The binder covered a mostly helical surface of arsenate reductase, where a patch of leucine, valine and alanine side chains lay among charged residues and adjoining loops. All structures and binding outcomes described here came from computer prediction, and none was measured in an experiment.

The target sequence was: MLELYQHPTCSTCKAARKWLDEHEVEYHAINMIDAPPTKETLIHLIEQSKLPVIRFFNTSGNRYRELGLKTVVPNLDIEEAAALLATDGMLIKRPLLTDGKRTTLGFKEPDYEAAWGKETKN

The starting binder was a nanobody: EVQLVESGGGLVQPGRSLTLSCAASGFTISNNLMGWYRQAPGKQRELVAAIFEGVGFYADSVKGRFTISRDNAKNSIYLQMNSLRPEDTALYYCALYVPRSSSGLSEKYMYWGQGTQVTVSS

Predicted structure:
């Protein structure tokens, strides 16, 4: 089962849900402000992704800027990044879509086609 | 109502140490992100260090020299500042971050102390 951490009014999240619906991909939408991923979940997702931890941060967001995280985040290890991300779902790059093995961050149609398209989703 | 009171600032010579304290009242700190910010004359306020669930995060300019800590029994955080340099001269602020979803009833999400002056000069 795909879990989509998102916010209903976020335009990027709306685009992702539209793509998923049009391609008949089942998913469970989670309001990531009300029910953010735990620190433990984030550690797992970051480790599996093999992506730099900064990719998981909403670096263009107001919370990221207001907390002044630019000077800190580039130097975090996975546990540190997961701990910080778990403090506030507004810090996490959205939408975050995962099946527990694969994770995508943000929405770009080619990325969704490659990760969640019919040939990769069984 | 939430109040943060900093103490421990002063005038010290380069290479010396200071410990800053921040006591919170009107709110029991436990799992909240808290931090120390500083503002030098003519400069923007910058994050120095933050702490969440026992994990400390540091700006590059202070990593290895400063240590943030939390004592929940005293409802306080601390900043141990070692090997002080003239460029560390600033007004140091304690901050408490309360995410909107955590507060439920409050529109305010960042609380600030009044600041304590640290001056490093020969």
């Amino acid at each position: 089962m795909l879990e989509l951490y998102q916010h209903p009014t976020c335009s990027t999240c709306k685009a992702a849900r539209k793509w998923l619906d049009e391609h008949e991909v089942e998913y469970h939408a989670i309001n990531m402000i009300d029910a953010p991923p735990t620190k433990e979940t984030l550690i797992h997702l970051i480790e599996q992704s093999k992506l730099p931890v900064i990719r998981f941060f909403n670096t263009s967001g107001n919370r990221y800027r207001e907390l002044g995280l630019k000077t800190v985040v580039p130097n975090l290890d996975i546990e540190e990044a997961a701990a910080l991300l778990a403090t506030d779902g507004m810090l996490i790059k959205r939408p975050l879509l995962t099946d527990g093995k694969r994770t995508t961050l943000g929405f770009k149609e080619p990325d969704y086609e490659a990760a969640w398209g019919k040939e990769t989703k069984n | 109502e939430v109040q943060l009171v900093e103490s421990g600032g002063g005038l010290v010579q380069p290479g010396r140490s200071l410990t800053l304290s921040c006591a919170a009242s009107g709110f029991t700190i436990s799992n909240n992100l808290m931090g120390w910010y500083r503002q030098a004359p003519g400069k923007q306020r910058e994050l120095v260090a933050a702490i969440f669930e026992g994990v400390g995060f540091y700006a590059d300019s202070v990593k290895g020299r400063f240590t943030i800590s939390r004592d929940n029994a005293k409802n306080s955080i601390y900043l141990q500042m070692n090997s002080l340099r003239p460029e560390d001269t600033a007004l140091y602020y304690c901050a408490l971050y309360v995410p909107r979803s955590s507060s439920g009833l409050s529109e305010k999400y960042m609380y600030w102390g009044q600041g304590t002056q640290v001056t490093v000069s020969s």

Residues are numbered sequentially along each chain, without an antibody numbering scheme. Each variant was compared with the parent sequence, meaning the best design up to that point.

The first variant, L33->A/Y58->I/Y97->H, altered all three CDRs and was predicted to weaken binding greatly. In the parent sequence, L33 had rested against target L67 and L84, while Y97 had hydrogen-bonded to target R63 and D88. Binder Y58 had only grazed the surface. The variant could not be placed reliably, and although shrinking L33 and Y97 was a plausible cause, no single mutation could be blamed.

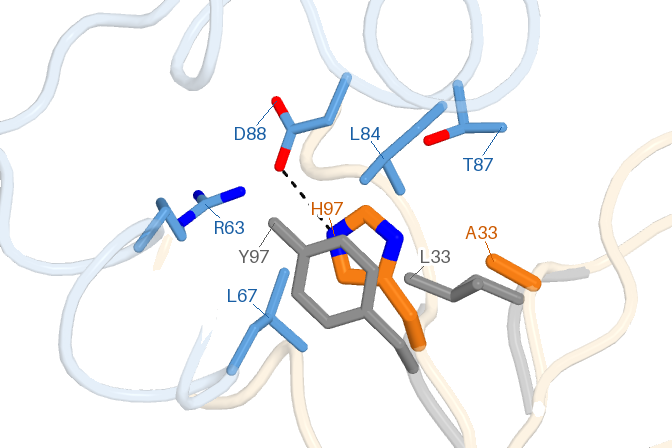
Y97->H and L33->A are shown with old side chains in gray, new ones in orange, and target R63, L67, L84 and D88 in blue. These views use one predicted model apiece and draw its polar contacts as dashes; the description keeps to bonds found in a majority of the models.

F52->D, in CDR2, was expected to hurt. The phenylalanine had covered target A83 and T87, which the aspartate hardly reached, and binder F57 also lost its contact with target L84. A short, charged side chain probably made a poor cover for this largely nonpolar spot.

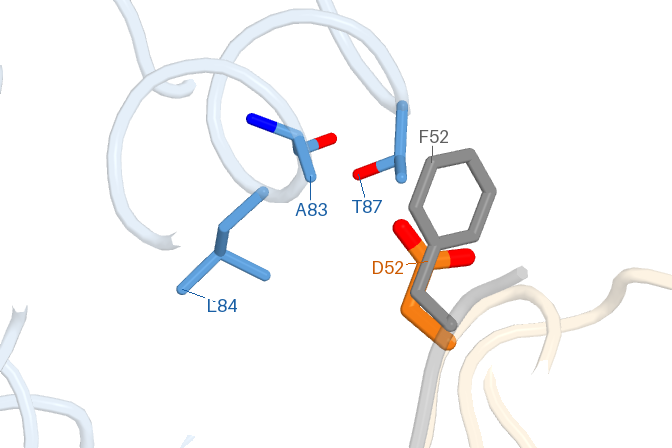
F52->D is shown beside target A83, L84 and T87.

S101->T, in CDR3, left predicted binding about the same and was not kept. Serine had brushed target I33, and threonine brushed I33 and D34, so the added methyl group apparently found little to do.

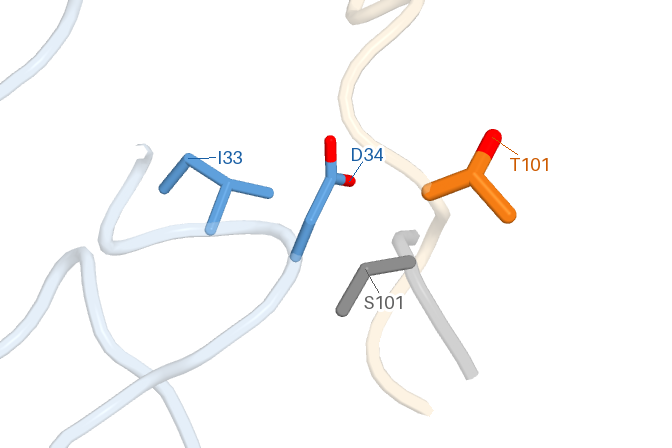
S101->T appears near target I33 and D34.

F52->Y, in CDR2, was a predicted gain and entered the parent sequence. Tyrosine lay on target A83 and T87 just as phenylalanine had. Its hydroxyl may have suited a partly exposed site while the ring preserved the packing, but the contacts themselves did not explain the improvement.

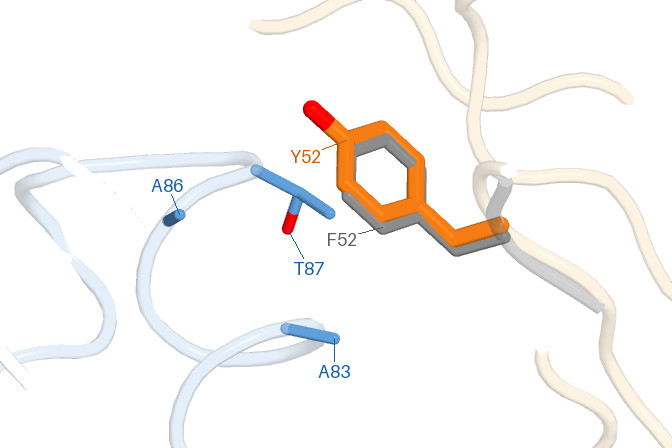
F52->Y is shown with target A83, A86 and T87.

L33->K/Y97->F/S102->G, in CDR1 and CDR3, was predicted to be very damaging, and no dependable binding arrangement emerged. Lysine brought a charge to a position that had faced target L67 and L84, and phenylalanine lacked the hydroxyl for hydrogen bonding to target D88. Either could have been costly, whereas binder S102 had had little contact to lose.

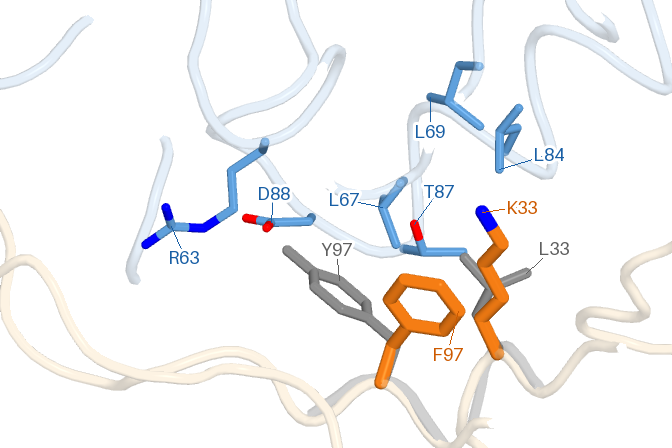
Y97->F and L33->K are laid onto the earlier design's pose, among target R63, L67, L84 and D88.

V55->D/Y58->E/Y97->E, in CDR2 and CDR3, brought a large predicted loss. Binder V55 had sat against target E80, and Y97 against target R63, L67 and D88, while Y58 had been peripheral. Two of the new carboxylates therefore replaced residues that faced acidic side chains. Repulsion was a reasonable inference, though the modelled complex was too uncertain to show it.

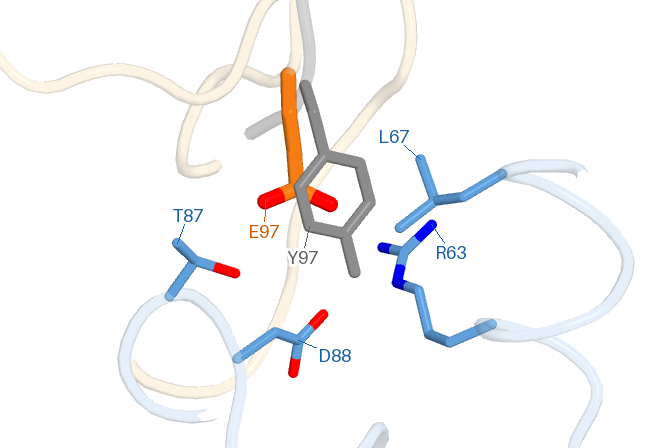
Y97->E is drawn with target R63, L67, T87 and D88.

S102->N, in CDR3, was predicted to be tolerated, without a gain that would change the parent sequence. Serine had only skimmed target D34, and asparagine made no lasting contact, so little seemed to be at stake.

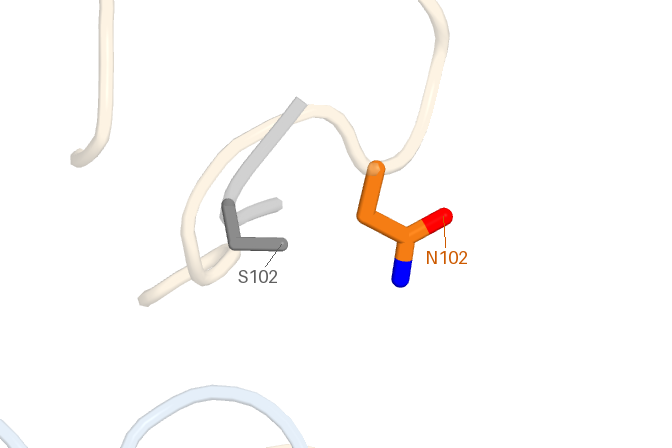
S102->N is shown with the old binder laid onto the new pose and no target residue close enough to draw.

Y97->K, in CDR3, was predicted to weaken binding. Lysine still lay against target L67 and D88 and even formed a salt bridge with D88. However, it put a positive charge near target R63, where the ring had rested, and binder P99 lost its contact with D88. Between oppositely charged neighbours, a neutral ring with a hydroxyl probably fitted better than a charge that attracted one and repelled the other.

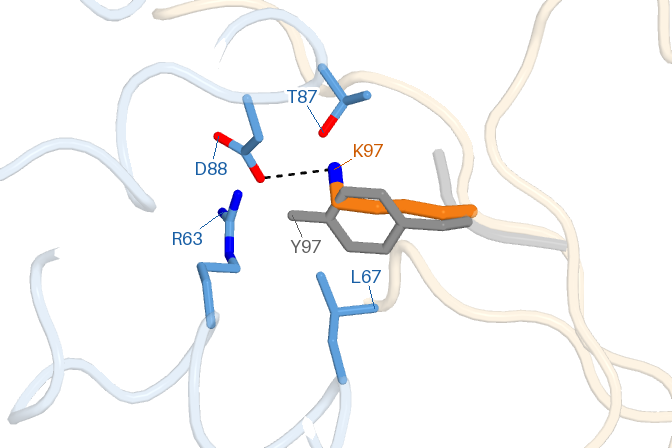
Y97->K appears among target R63, L67, T87 and D88.

F57->D, in CDR2, was expected to hurt severely. The phenylalanine had nestled against target L76, E80 and L84, and with aspartate the binder found no convincing position on the target. Because this mutation came alone, the loss could be assigned to it. It likely both uncovered the leucines and set a negative charge against E80.

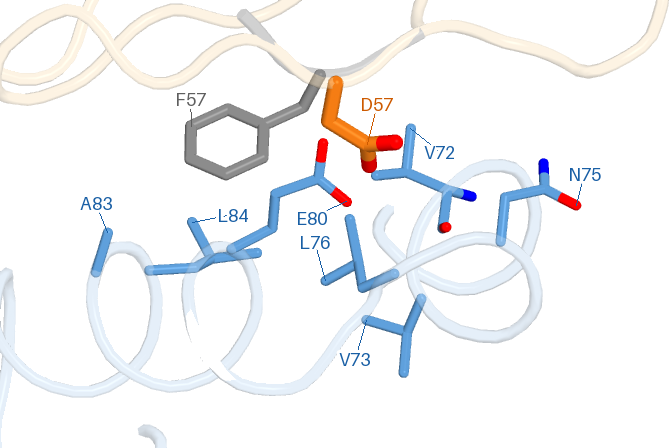
F57->D is laid onto the earlier design's pose, near target V72, L76, E80 and L84.

S102->I, in CDR3, made no appreciable difference to predicted binding and was not carried forward. Isoleucine gave up the faint contact with target D34 and found no steady partner, although binder F57 picked up target V72. A hydrophobic side chain generally contributes little unless it has a surface to bury itself against.

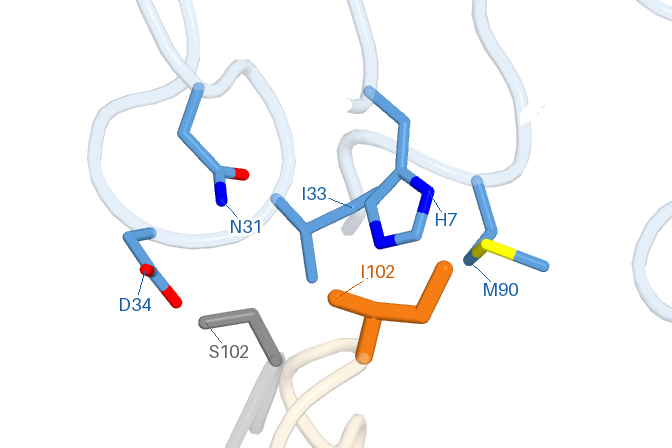
S102->I is shown with target H7, N31, I33, D34 and M90.

P99->V, in CDR3, was predicted to strengthen binding and joined Y52 in the parent sequence. Valine touched target D88 as proline had, and the differences lay elsewhere. Binder Y58 and G104 gained backbone hydrogen bonds to target N75 and D34, respectively, and binder S106 settled against target I33. Meanwhile, binder Y52 lost contact with target A83, and Y97 with target R63. Proline restricts the backbone, so its removal may have let the loop fit the target better.

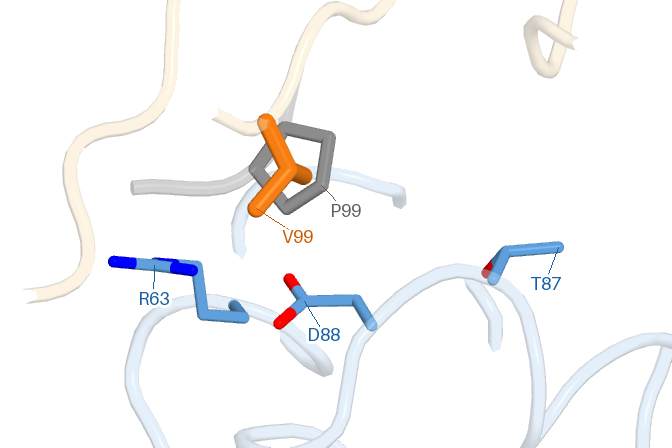
P99->V is drawn beside target R63, T87 and D88.

For Y52->T/G104->F/M110->I, in CDR2 and CDR3, the predicted loss was large. Threonine contacted target A83 and T87, but F104 lost the backbone hydrogen bonds that glycine had made to target H7 and D34. I110 no longer reached target L67 as methionine had, and binder S106 let go of target I33 and R63. A new hydrogen bond from binder Y97 to R63 did not compensate. Disturbance of CDR3 was a likely contributor, but could not be separated from removal of the ring at position 52.

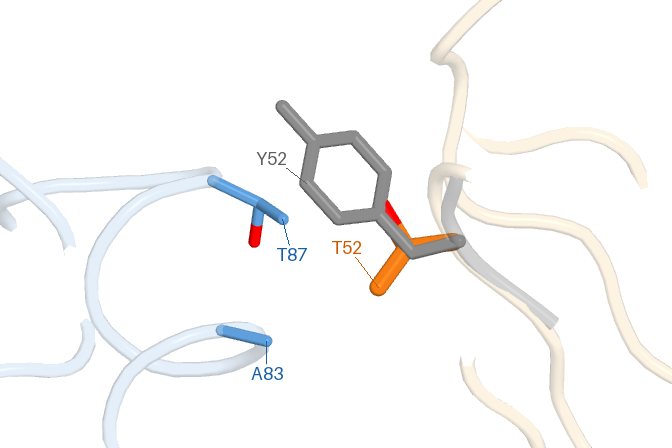
Y52->T appears with target A83 and T87.

F57->I/Y58->S/S103->R, in CDR2 and CDR3, was predicted to be advantageous, and all three mutations passed into the parent sequence. Isoleucine kept the contacts with target V72, L76, E80 and L84, so these did not require a ring. S58 lost the backbone hydrogen bond to target N75, while R103 made one to target D34, which serine had only grazed. Binder L33, Y52 and V55 gained contacts with target T87, A83 and E79, respectively, although S106 left target I33. The binder may have seated more closely on the helices, but the credit belonged to the combination.

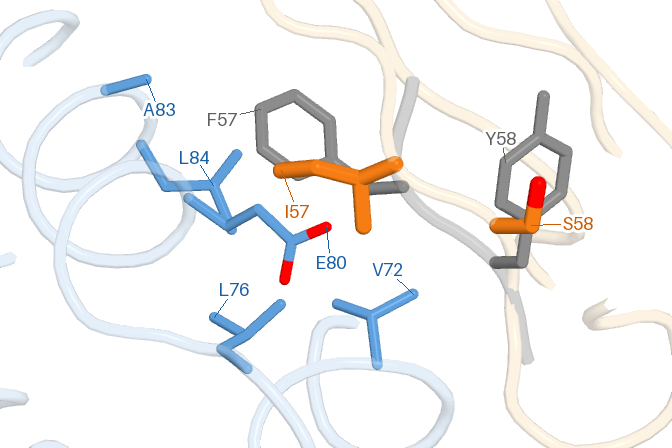
F57->I and Y58->S are shown with target V72, L76, E80, A83 and L84.

Y52->D/V99->S/R103->S, in CDR2 and CDR3, was expected to hurt greatly. The replaced tyrosine had covered target A83, A86 and T87, the valine had touched target D88, and the arginine had made a backbone hydrogen bond to target D34. No trustworthy complex remained to inspect. Aspartate at position 52 had already been unfavourable alone, and the two serines may have added to the damage.

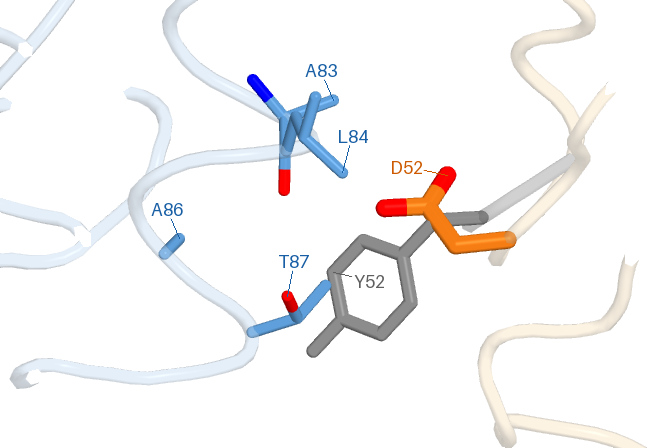
Y52->D is drawn near target A83, L84, A86 and T87.

Y52->L/S106->K/K108->D, also in CDR2 and CDR3, was predicted to weaken binding sharply. The binder docked differently, with L52 on target L67, L69 and L84, away from the tyrosine's site. In the parent sequence, S106 had hydrogen-bonded to target R63, and K108 had formed a salt bridge with target E66. Now K106 paired with E66 but lay near the like charge of target R65, and D108 made almost no contact. The rearrangement obscured which mutation mattered most.

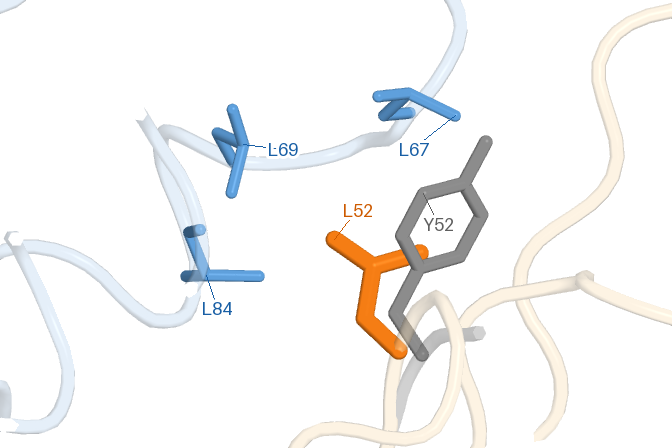
Y52->L is shown with target L67, L69 and L84, with the old binder laid onto the new pose.

V55->T/R103->G/K108->S, in CDR2 and CDR3, was predicted to be neutral and was not adopted. Threonine kept valine's contacts with target E79, E80 and A83 and added hydrogen bonds to target K39 and E79. Binder E53 also gained a backbone hydrogen bond to K39. In contrast, G103 lost the bond to target D34, and S108 traded the salt bridge with target E66 for a hydrogen bond to target R63. Gains and losses may have cancelled, or these polar contacts may each have been worth little in competition with water.

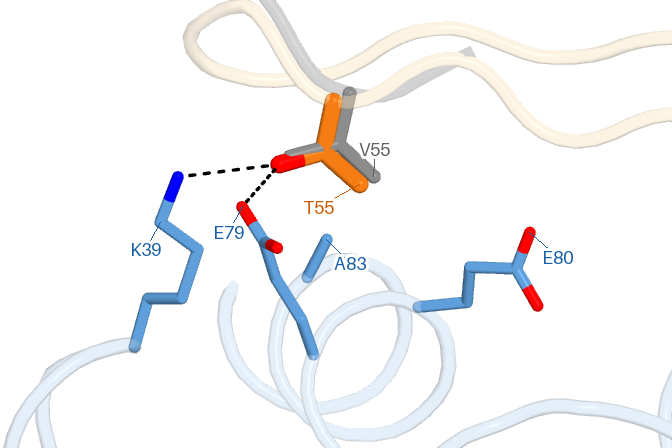
V55->T appears beside target K39, E79, E80 and A83.

S102->Y, in CDR3, was expected neither to help nor to hurt, and the parent sequence stayed as it was. Despite its size, tyrosine only skimmed target D34, as serine had, consistent with a position at the fringe of the interface.

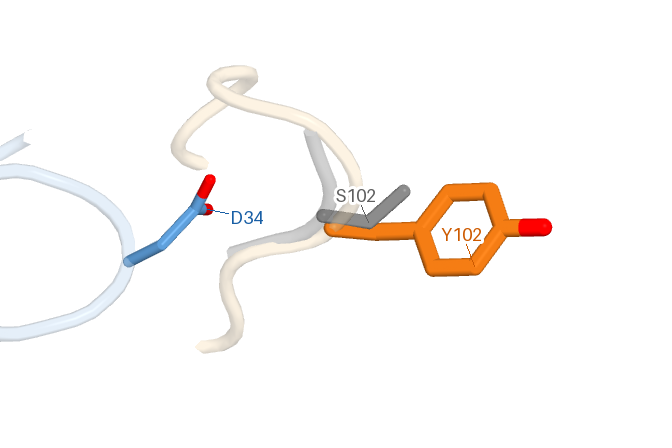
S102->Y is shown near target D34.

The best design overall carried F52->Y/F57->I/Y58->S/P99->V/S103->R and was predicted to bind far better than the starting nanobody. Its sequence was: EVQLVESGGGLVQPGRSLTLSCAASGFTISNNLMGWYRQAPGKQRELVAAIYEGVGISADSVKGRFTISRDNAKNSIYLQMNSLRPEDTALYYCALYVVRSSRGLSEKYMYWGQGTQVTVSS

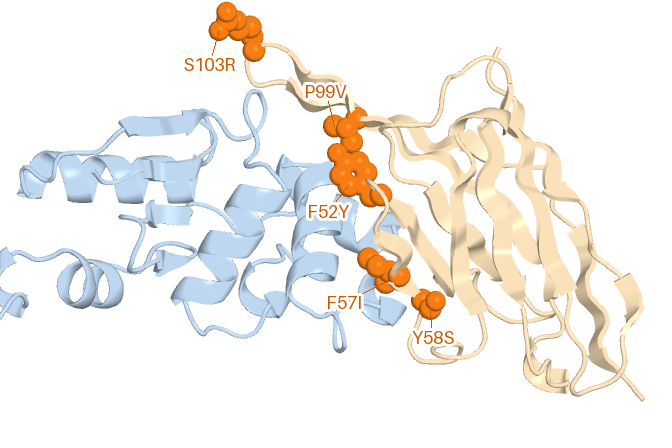
The whole final complex is shown with the target in pale blue, the binder in pale orange, and side chains that differ from the start as orange spheres.

Taken together, the predictions favoured a binder that covered the target's nonpolar patch with uncharged, mostly hydrophobic side chains. Binder position 57 needed such a residue, isoleucine or phenylalanine, against target V72, L76 and L84. Position 52 did best with an aromatic ring, particularly tyrosine, over target A83 and T87. Binder L33, M110 and framework Y37 surrounded target L67, and framework L47 met target V72, although none of these was tested alone. At position 97, the predictions preferred tyrosine, which could both rest on target L67 and hydrogen-bond to target D88.

Around this core, they favoured valine over proline at binder position 99, with a CDR3 backbone that reached target D34. Position 101 tolerated threonine and position 102 accepted varied side chains, all without predicted benefit. The changes to avoid were charges in the core, especially aspartate at 52 or 57 and lysine at 97, where even a new salt bridge came with a predicted loss.